Nanobody mutations at the surface of ferrous iron transport protein A

This site on ferrous iron transport protein A from Peptostreptococcaceae mixes oily and charged surfaces. A binder must cover a loop rich in proline and leucine and reach neighboring strands and a helix, while accommodating both arginines and aspartates. All structures and binding effects described here are predicted by computation, and none is measured in the laboratory.

Target sequence: MRNLSDLGIGETAVIESIDITGILKRRIVDMGLTKGSTVKIERVAPLGDPIDIKVKNSHIAIRRSDATNIRIK

Starting nanobody (VHH): QVQLVESGGGLVQAGGSLRLSCAASGSISNIDNMGWYRQAPGKERELVAAINSGGNTVYADSVKGRFTISRDNAKNTVYLQMNSLKPEDTAVYYCNFLELLPIEGIRRSKYYWGKGTPVTVSS

Structure prediction before any mutation:
């Protein structure tokens, strides 16, 4: 199953699951990054980390290590 | 307000060397990525080299083995050592910093760009 780090700039996908726990998961879920949400990759830093994403009206930067724990359909 | 200031550019003969520096003026914290881009006349800006906070690097194929990027975190400064310069390296070189801003426990990226320093390599 693919994860969020497999997407290139401008690509979109639908979230399947989030294997992140604790306070970080709660915060990203509050911003709308949940199962069934559509996410778009807006920018990737030259070494592949961090990754800037858009979900709903939120723009966040996530570490590649966190992105690998977010599975997509 | 943060400004990036490049230095070290100029005119050099092919086969020569230059060392570029780029430092932030003002307060900036949590710098994650630093990098160098270049733009030759009539061409698009391209990545030359980048370095992250862990010291990992990436280079454009055209400069591998000739250019070395390094950073000094205490001075918020990035360097580009350019050896074995070729006329094809002629361009304006821009530095770029990526700051990660922690807002309410999430992160947002902010990119800073220098104004550029011209490098001319004559044959």
């Amino acid at each position: 199953m693919r994860n969020l780090s497999d997407l290139g700039i401008g690509e979109t996908a639908v979230i399947e699951s989030i294997d992140i726990t604790g306070i970080l998961k709660r915060r990203i879920v509050d911003m709308g990054l949940t199962k069934g949400s559509t996410v778009k990759i807006e920018r990737v830093a030259p070494l592949g980390d961090p990754i800037d994403i858009k979900v709903k009206n939120s723009h966040i930067a996530i570490r590649r290590s966190d992105a690998t724990n977010i599975r997509i359909k | 307000q943060v400004q990036l200031v490049e230095s070290g550019g100029g005119l050099v003969q092919a086969g020569g060397s230059l060392r570029l520096s780029c430092a932030a003026s003002g307060s900036i914290s949590n710098i994650d990525n630093m990098g160098w881009y270049r733009q030759a006349p009539g061409k698009e800006r391209e990545l030359v080299a980048a370095i992250n906070s862990g010291g990992n690097t990436v280079y454009a194929d055209s400069v591998k083995g000739r250019f070395t990027i390094s950073r000094d975190n205490a001075k918020n400064t990035v360097y580009l050592q350019m050896n074995s310069l070729k006329p094809e390296d002629t361009a304006v070189y821009y530095c770029n910093f990526l700051e990660l801003l922690p807002i309410e426990g999430i992160r947002r990226s902010k990119y800073y760009w220098g104004k550029g320093t011209p490098v001319t390599v004559s044959s």

Numbering is sequential along each chain and follows no antibody scheme. Residues belong to the binder unless labeled as the target's. Each step mutates the parent sequence, meaning the best design so far, and its mutations carry forward only where stated.

Step 1. S109->D replaces a CDR3 serine that hydrogen-bonds to target D52. The variant is predicted to bind much more weakly. No reliable pose emerges, so its contacts are unknown, but placing a carboxylate beside target D52 probably turns a hydrogen bond into repulsion.

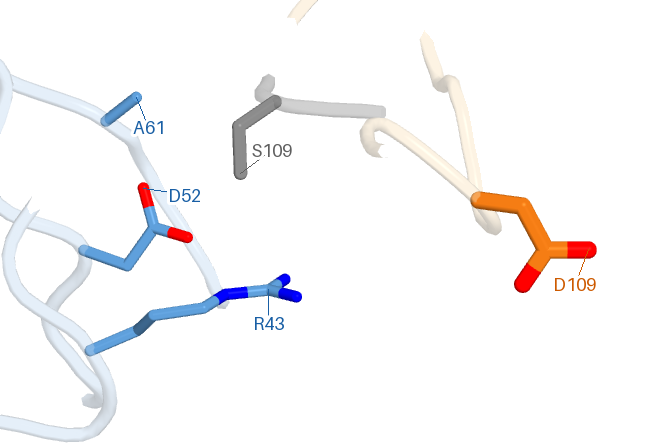
S109->D is overlaid on the parent pose near target R43, D52 and A61, with the old side chain gray, the new one orange and target residues blue. Throughout, dashed lines are the polar contacts of just the one model drawn; the text follows the consensus of the predictions, so the two can differ.

Step 2. R107->Y changes a CDR3 arginine that rests against target A61, shares a backbone hydrogen bond with it, and lies near target R63. Computed binding goes up sharply, and the variant becomes the parent sequence. Tyrosine keeps both interactions with target A61 and packs against target R63, although E104 loses a backbone hydrogen bond to target R27. The gain likely comes from replacing repulsion between two arginines with a neutral aromatic surface.

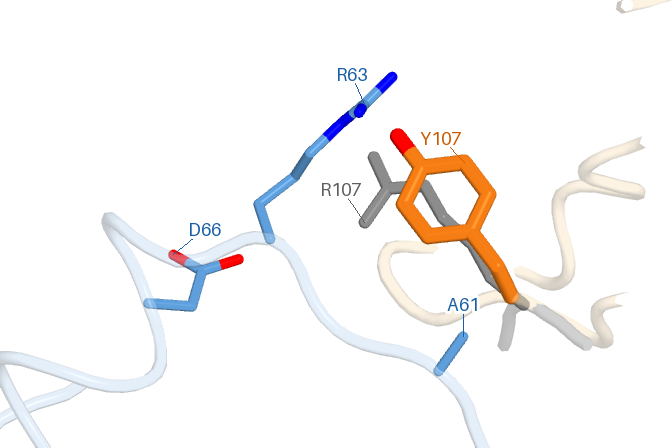
R107->Y is shown with target A61, R63 and D66.

Step 3. N33->H + Y107->Q + Y111->Q alters CDR1 and CDR3. N33 skims the target loop from A45 to P50, Y107 contacts target A61 and R63, and Y111 lies against target R43. Computed binding goes down steeply. H33 packs against the loop and Q111 still meets target R43, but Q107 retains only the backbone hydrogen bond. Lost aromatic packing may contribute, though the mutations cannot be separated.

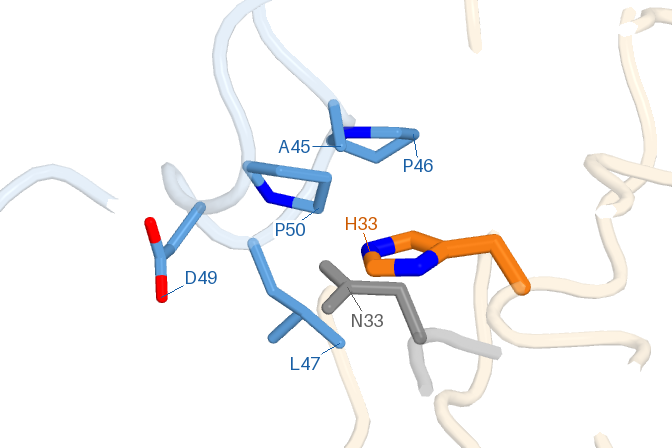
N33->H appears beside target A45, P46, L47, D49 and P50.

Step 4. I106->P replaces a CDR3 side chain that touches target R27, M31, I60 and I62. Predicted binding is about unchanged, so the parent sequence stays. Proline contacts R27, I28 and M31 on the target helix, while Y107 loses its packing against target R63. This patch seems to accept different side-chain shapes.

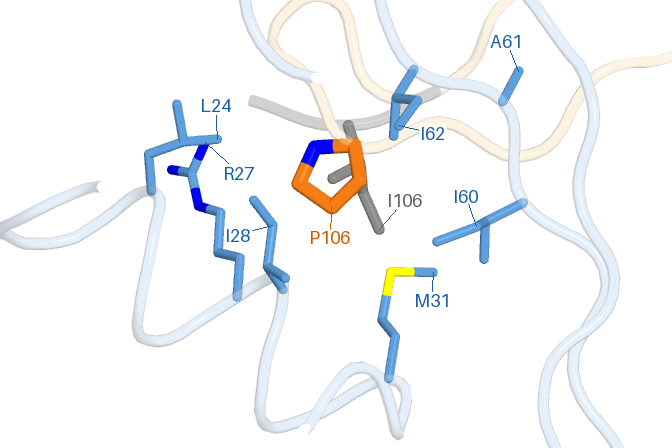
I106->P is drawn among target residues including R27, I28, M31, I60 and I62.

Step 5. I103->L changes a CDR3 residue that only grazes target R27. Computed binding stays about level. Leucine makes the same marginal contact, so moving a methyl branch here probably matters little.

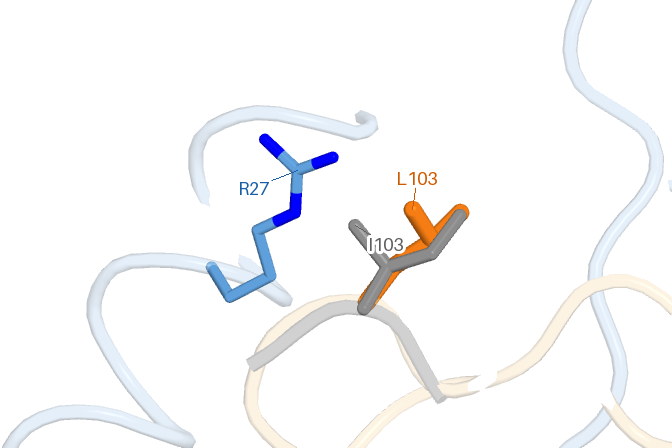
I103->L is shown near target R27.

Step 6. I51->V + V58->I + L98->I exchanges three aliphatic residues. In CDR2, I51 scarcely reaches target L47 and V58 covers target P46 and L47; in CDR3, L98 meets target P50. The variant is predicted to bind more tightly, and all three mutations enter the parent sequence. V51 and I58 keep the earlier contacts, while I98 shifts to target A45. N33 gains a hydrogen bond to the target D49 backbone and N52 packs against target L47, although D32 now sits near the like charge of target D49. A better fit around the loop may explain the combined gain.

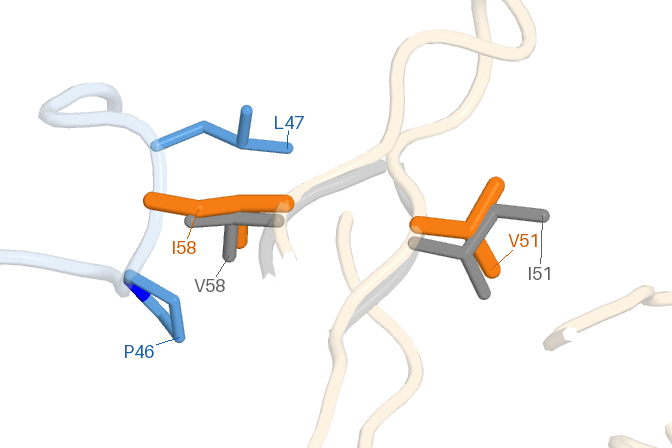
V58->I and I51->V are shown with target P46 and L47.

Step 7. N33->Q + V51->I + I98->L lengthens the amide bonded to the target D49 backbone and reverts V51, at the fringe of target L47, and I98, against target A45. Computed binding goes down. Q33 keeps the hydrogen bond and adds contact with target L47, L98 returns to target P50, and I58 loses target P46. The fit around the loop may be disturbed, but this step alone cannot assign the cause.

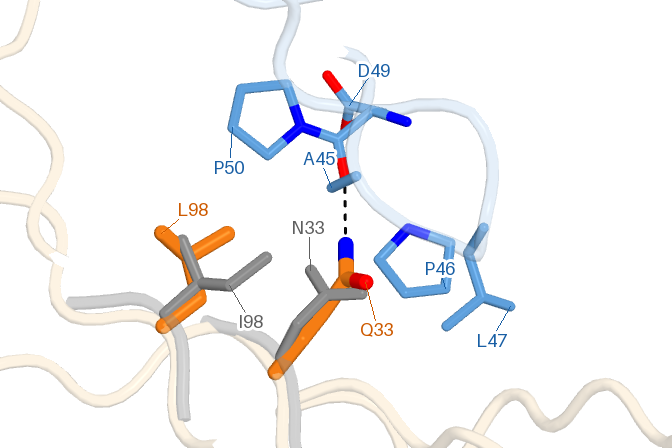
N33->Q and I98->L appear with target A45, P46, L47, D49 and P50.

Step 8. N56->V + I98->F + Y107->M changes a CDR2 residue that brushes target L47, along with the CDR3 residues against target A45 and A61. The variant is predicted to bind much more weakly. V56 packs against target L47, F98 spans target A45 and P50, and M107 keeps the interactions with target A61. E104 loses a salt bridge to target R27, but the contacts do not readily explain so large a drop.

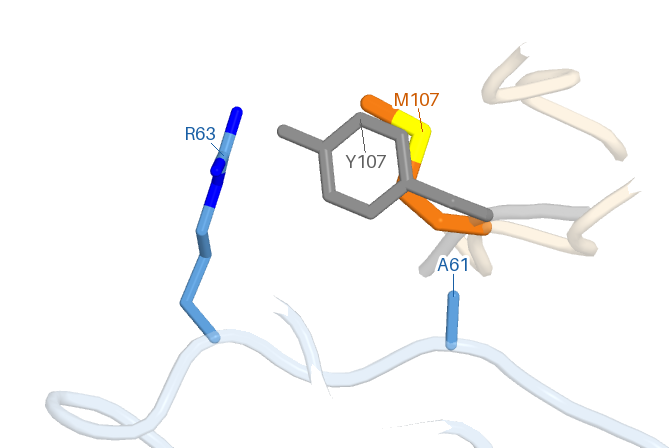
Y107->M is drawn with target A61 and R63.

Step 9. D32->Q + Y107->F + S109->D alters three contacts. In CDR1, D32 forms a salt bridge with target R63 near target D49; Y107 lies against target A61; and S109 hydrogen-bonds to target R43 and D52. Computed binding goes down. Q32 makes little contact and N33 loses its hydrogen bond, while F107 packs against target A61 and R63. D109 forms a salt bridge with target R43 but lies close to target D52. That repulsion would agree with step 1, though losing the D32 salt bridge may also matter.

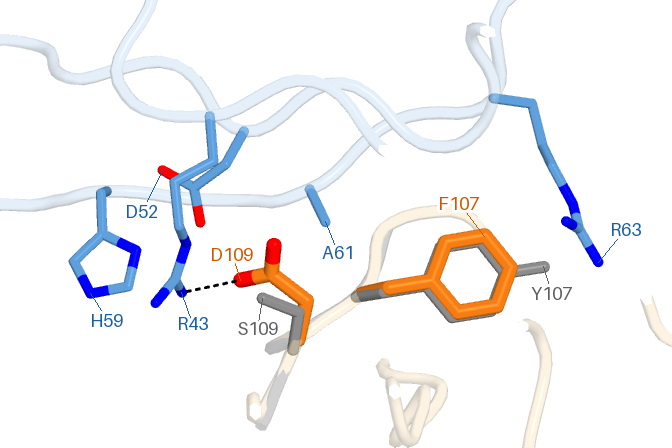
S109->D and Y107->F are shown with target R43, D52, H59, A61 and R63.

Step 10. N33->Q alone adds a methylene to the side chain that hydrogen-bonds to the target D49 backbone. The variant is predicted to bind more weakly. Glutamine preserves that bond and also touches target L47, so no lost contact accounts for the result. The longer, more flexible chain may be costlier to hold in place, which could also underlie step 7.

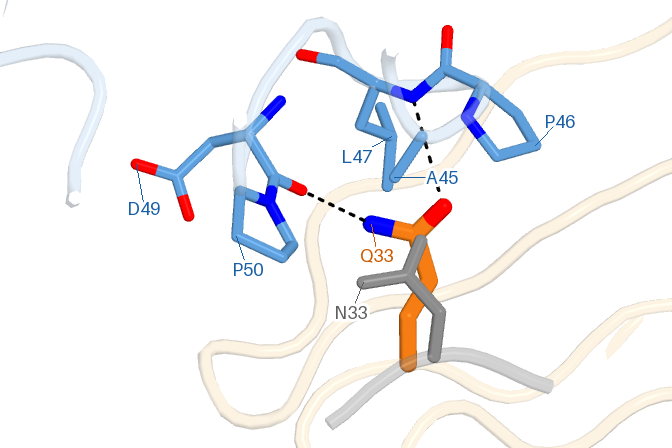
N33->Q is drawn beside target A45, P46, L47, D49 and P50.

Step 11. L100->Y + I103->K + Y107->D changes CDR3 residues that respectively cover target P50, graze target R27 and pair with target A61. Computed binding goes down. Y100 extends to target A61, I62 and R63, and K103 makes a backbone hydrogen bond to target R27. However, D107 loses the backbone pairing and packing, and E104 loses its salt bridge. The new contacts apparently fail to compensate for a rearranged CDR3.

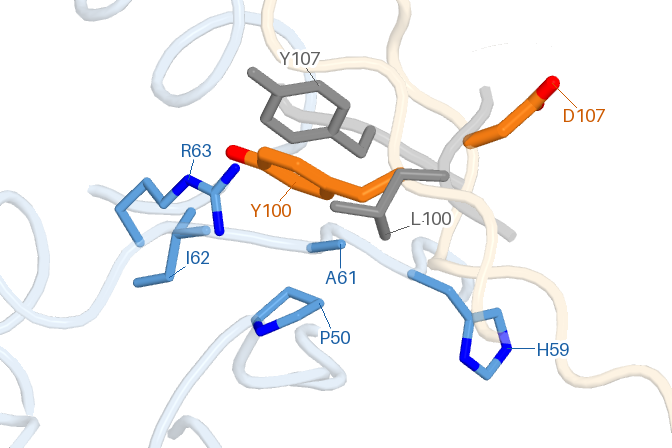
L100->Y and Y107->D appear with target P50, H59, A61, I62 and R63.

Step 12. N33->L + V51->I + N52->A changes the amide bonded to the target D49 backbone and two CDR2 residues, of which V51 skims target L47 and N52 rests against it. The variant is predicted to bind far more weakly. L33 contacts target P46 and L47, but its side chain cannot hydrogen-bond. I51 and A52 make little or no contact, and I58 loses target P46. Removing both amides plausibly loosens the hold on the loop.

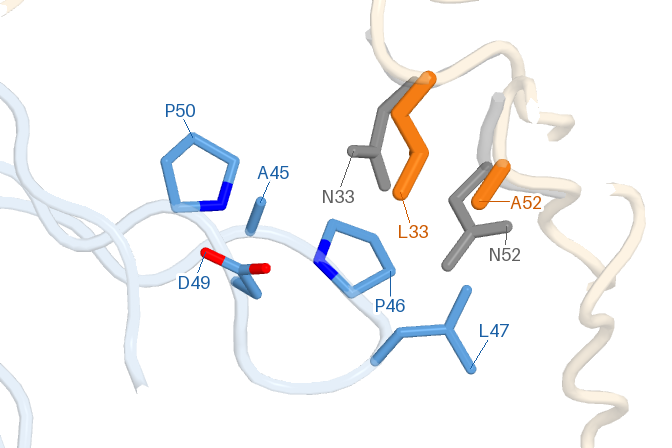
N33->L and N52->A are shown with target A45, P46, L47, D49 and P50.

Step 13. L100->H replaces the CDR3 leucine lying against target P50. Computed binding goes down sharply. Histidine touches target P50, A61, I62 and R63, yet E104 loses its salt bridge to target R27 and S109 its hydrogen bond to target R43. Both losses also accompany Y100 in step 11, suggesting that a ring with a polar group here displaces other parts of CDR3.

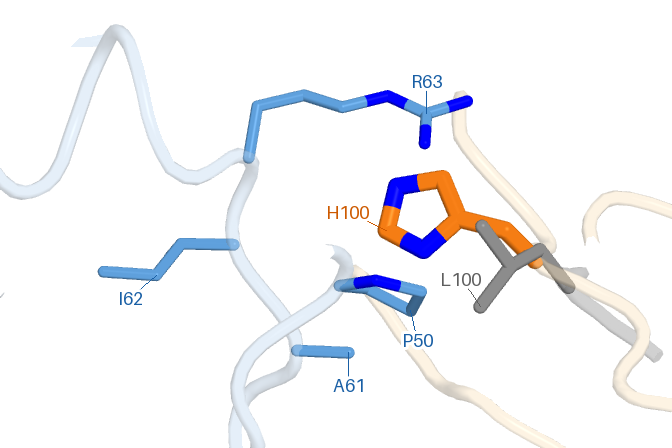
L100->H is drawn with target P50, A61, I62 and R63.

Step 14. I58->V reverts the CDR2 residue covering target P46 and L47. Predicted binding is essentially unchanged, and the parent sequence keeps I58. Valine retains both contacts, although N52 loses its packing against target L47. The gain in step 6 therefore probably owes more to I98, V51 or their combination.

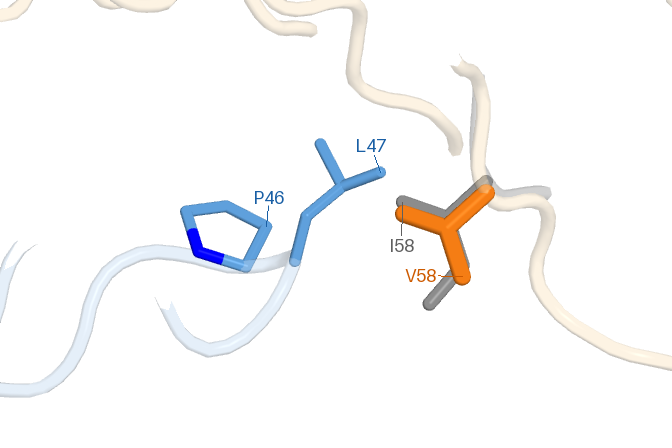
I58->V appears beside target P46 and L47.

Step 15. I98->E + Y107->D + R108->G changes the CDR3 residues against target A45 and A61, plus an arginine that hardly reaches target H59. The variant is predicted to bind much more weakly. It cannot be placed reliably on the target. Charges at two packing positions and a more flexible backbone are possible causes.

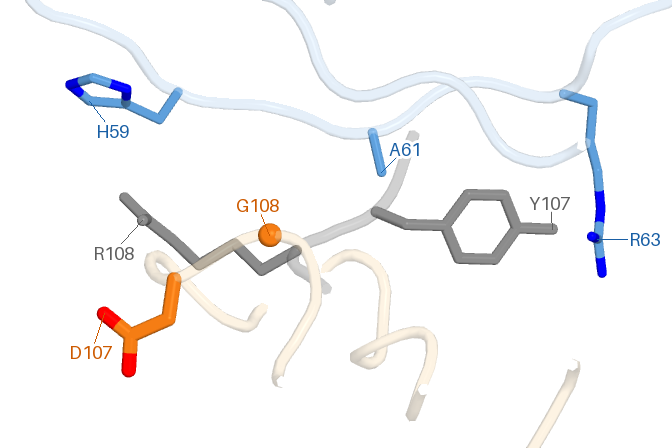
Y107->D and R108->G are overlaid on the parent pose near target H59, A61 and R63.

Step 16. A50->M + I58->E + I98->L changes three residues facing the target loop: A50 in CDR2 meets target P46, I58 covers target P46 and L47, and I98 touches target A45. Computed binding goes down steeply. M50 still meets target P46, E58 keeps only target L47, and L98 moves to target P50. The hydrogen bonds from N33 to target D49 and from S109 to target R43 disappear. Added bulk and charge may both suit this nonpolar surface poorly.

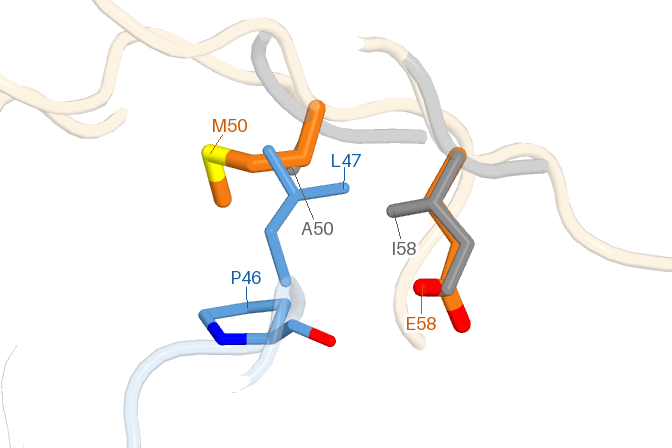
A50->M and I58->E are shown with target P46 and L47.

Step 17. I106->S puts a small polar residue in place of the CDR3 isoleucine touching target R27, M31 and I60. Computed binding holds about steady, and I106 is retained. Serine contacts only target I60. Together with step 4, this suggests that the isoleucine's packing adds little net benefit.

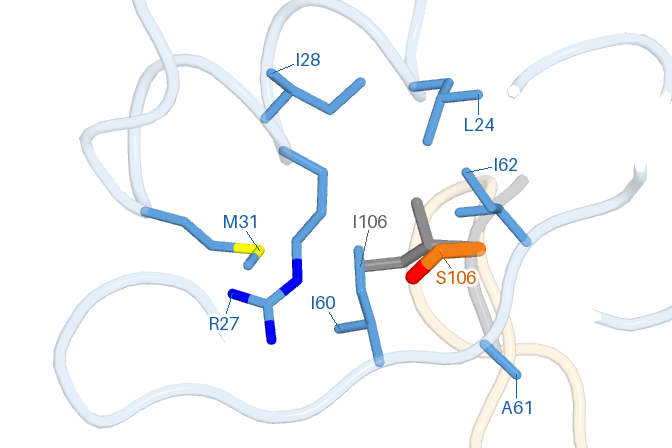
I106->S is drawn among target residues including R27, M31 and I60.

The best design is the parent sequence established in step 6. It carries I51->V + V58->I + L98->I + R107->Y, has a confidently modelled interface, and is predicted to bind much more tightly than the starting nanobody.

Final sequence: QVQLVESGGGLVQAGGSLRLSCAASGSISNIDNMGWYRQAPGKERELVAAVNSGGNTIYADSVKGRFTISRDNAKNTVYLQMNSLKPEDTAVYYCNFIELLPIEGIYRSKYYWGKGTPVTVSS

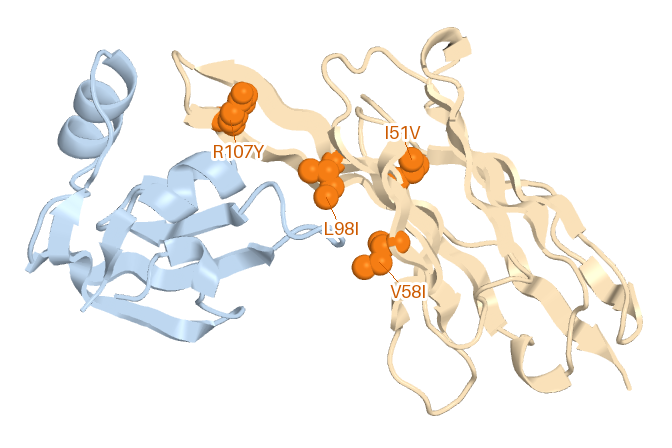
The final complex is shown with the target pale blue, the binder pale orange and the side chains that differ from the start as orange spheres.

Along the target strands, the predictions favor a neutral aromatic at binder position 107 that preserves backbone pairing with target A61. Tyrosine in place of arginine is the clearest single gain. They also favor serine at 109, hydrogen-bonding to target R43 and D52. D32 and E104 form salt bridges with target R63 and R27, and Y111 rests against target R43, although none of these three is tested alone.

Around the target loop, the predictions favor the short amide of N33 for the target D49 backbone, with aliphatic side chains nearby: leucine at 100, valine or isoleucine at 58 and, on evidence from combined mutations only, alanine at 50 and isoleucine at 98. Elsewhere, position 106 tolerates proline or serine, and 103 accepts leucine. The predictions argue against arginine at 107, aspartate at 109, glutamine at 33 and histidine at 100, and less directly against acids at 58, 98 and 107. They favor side chains matched to the local size and charge over those that simply touch more of the target.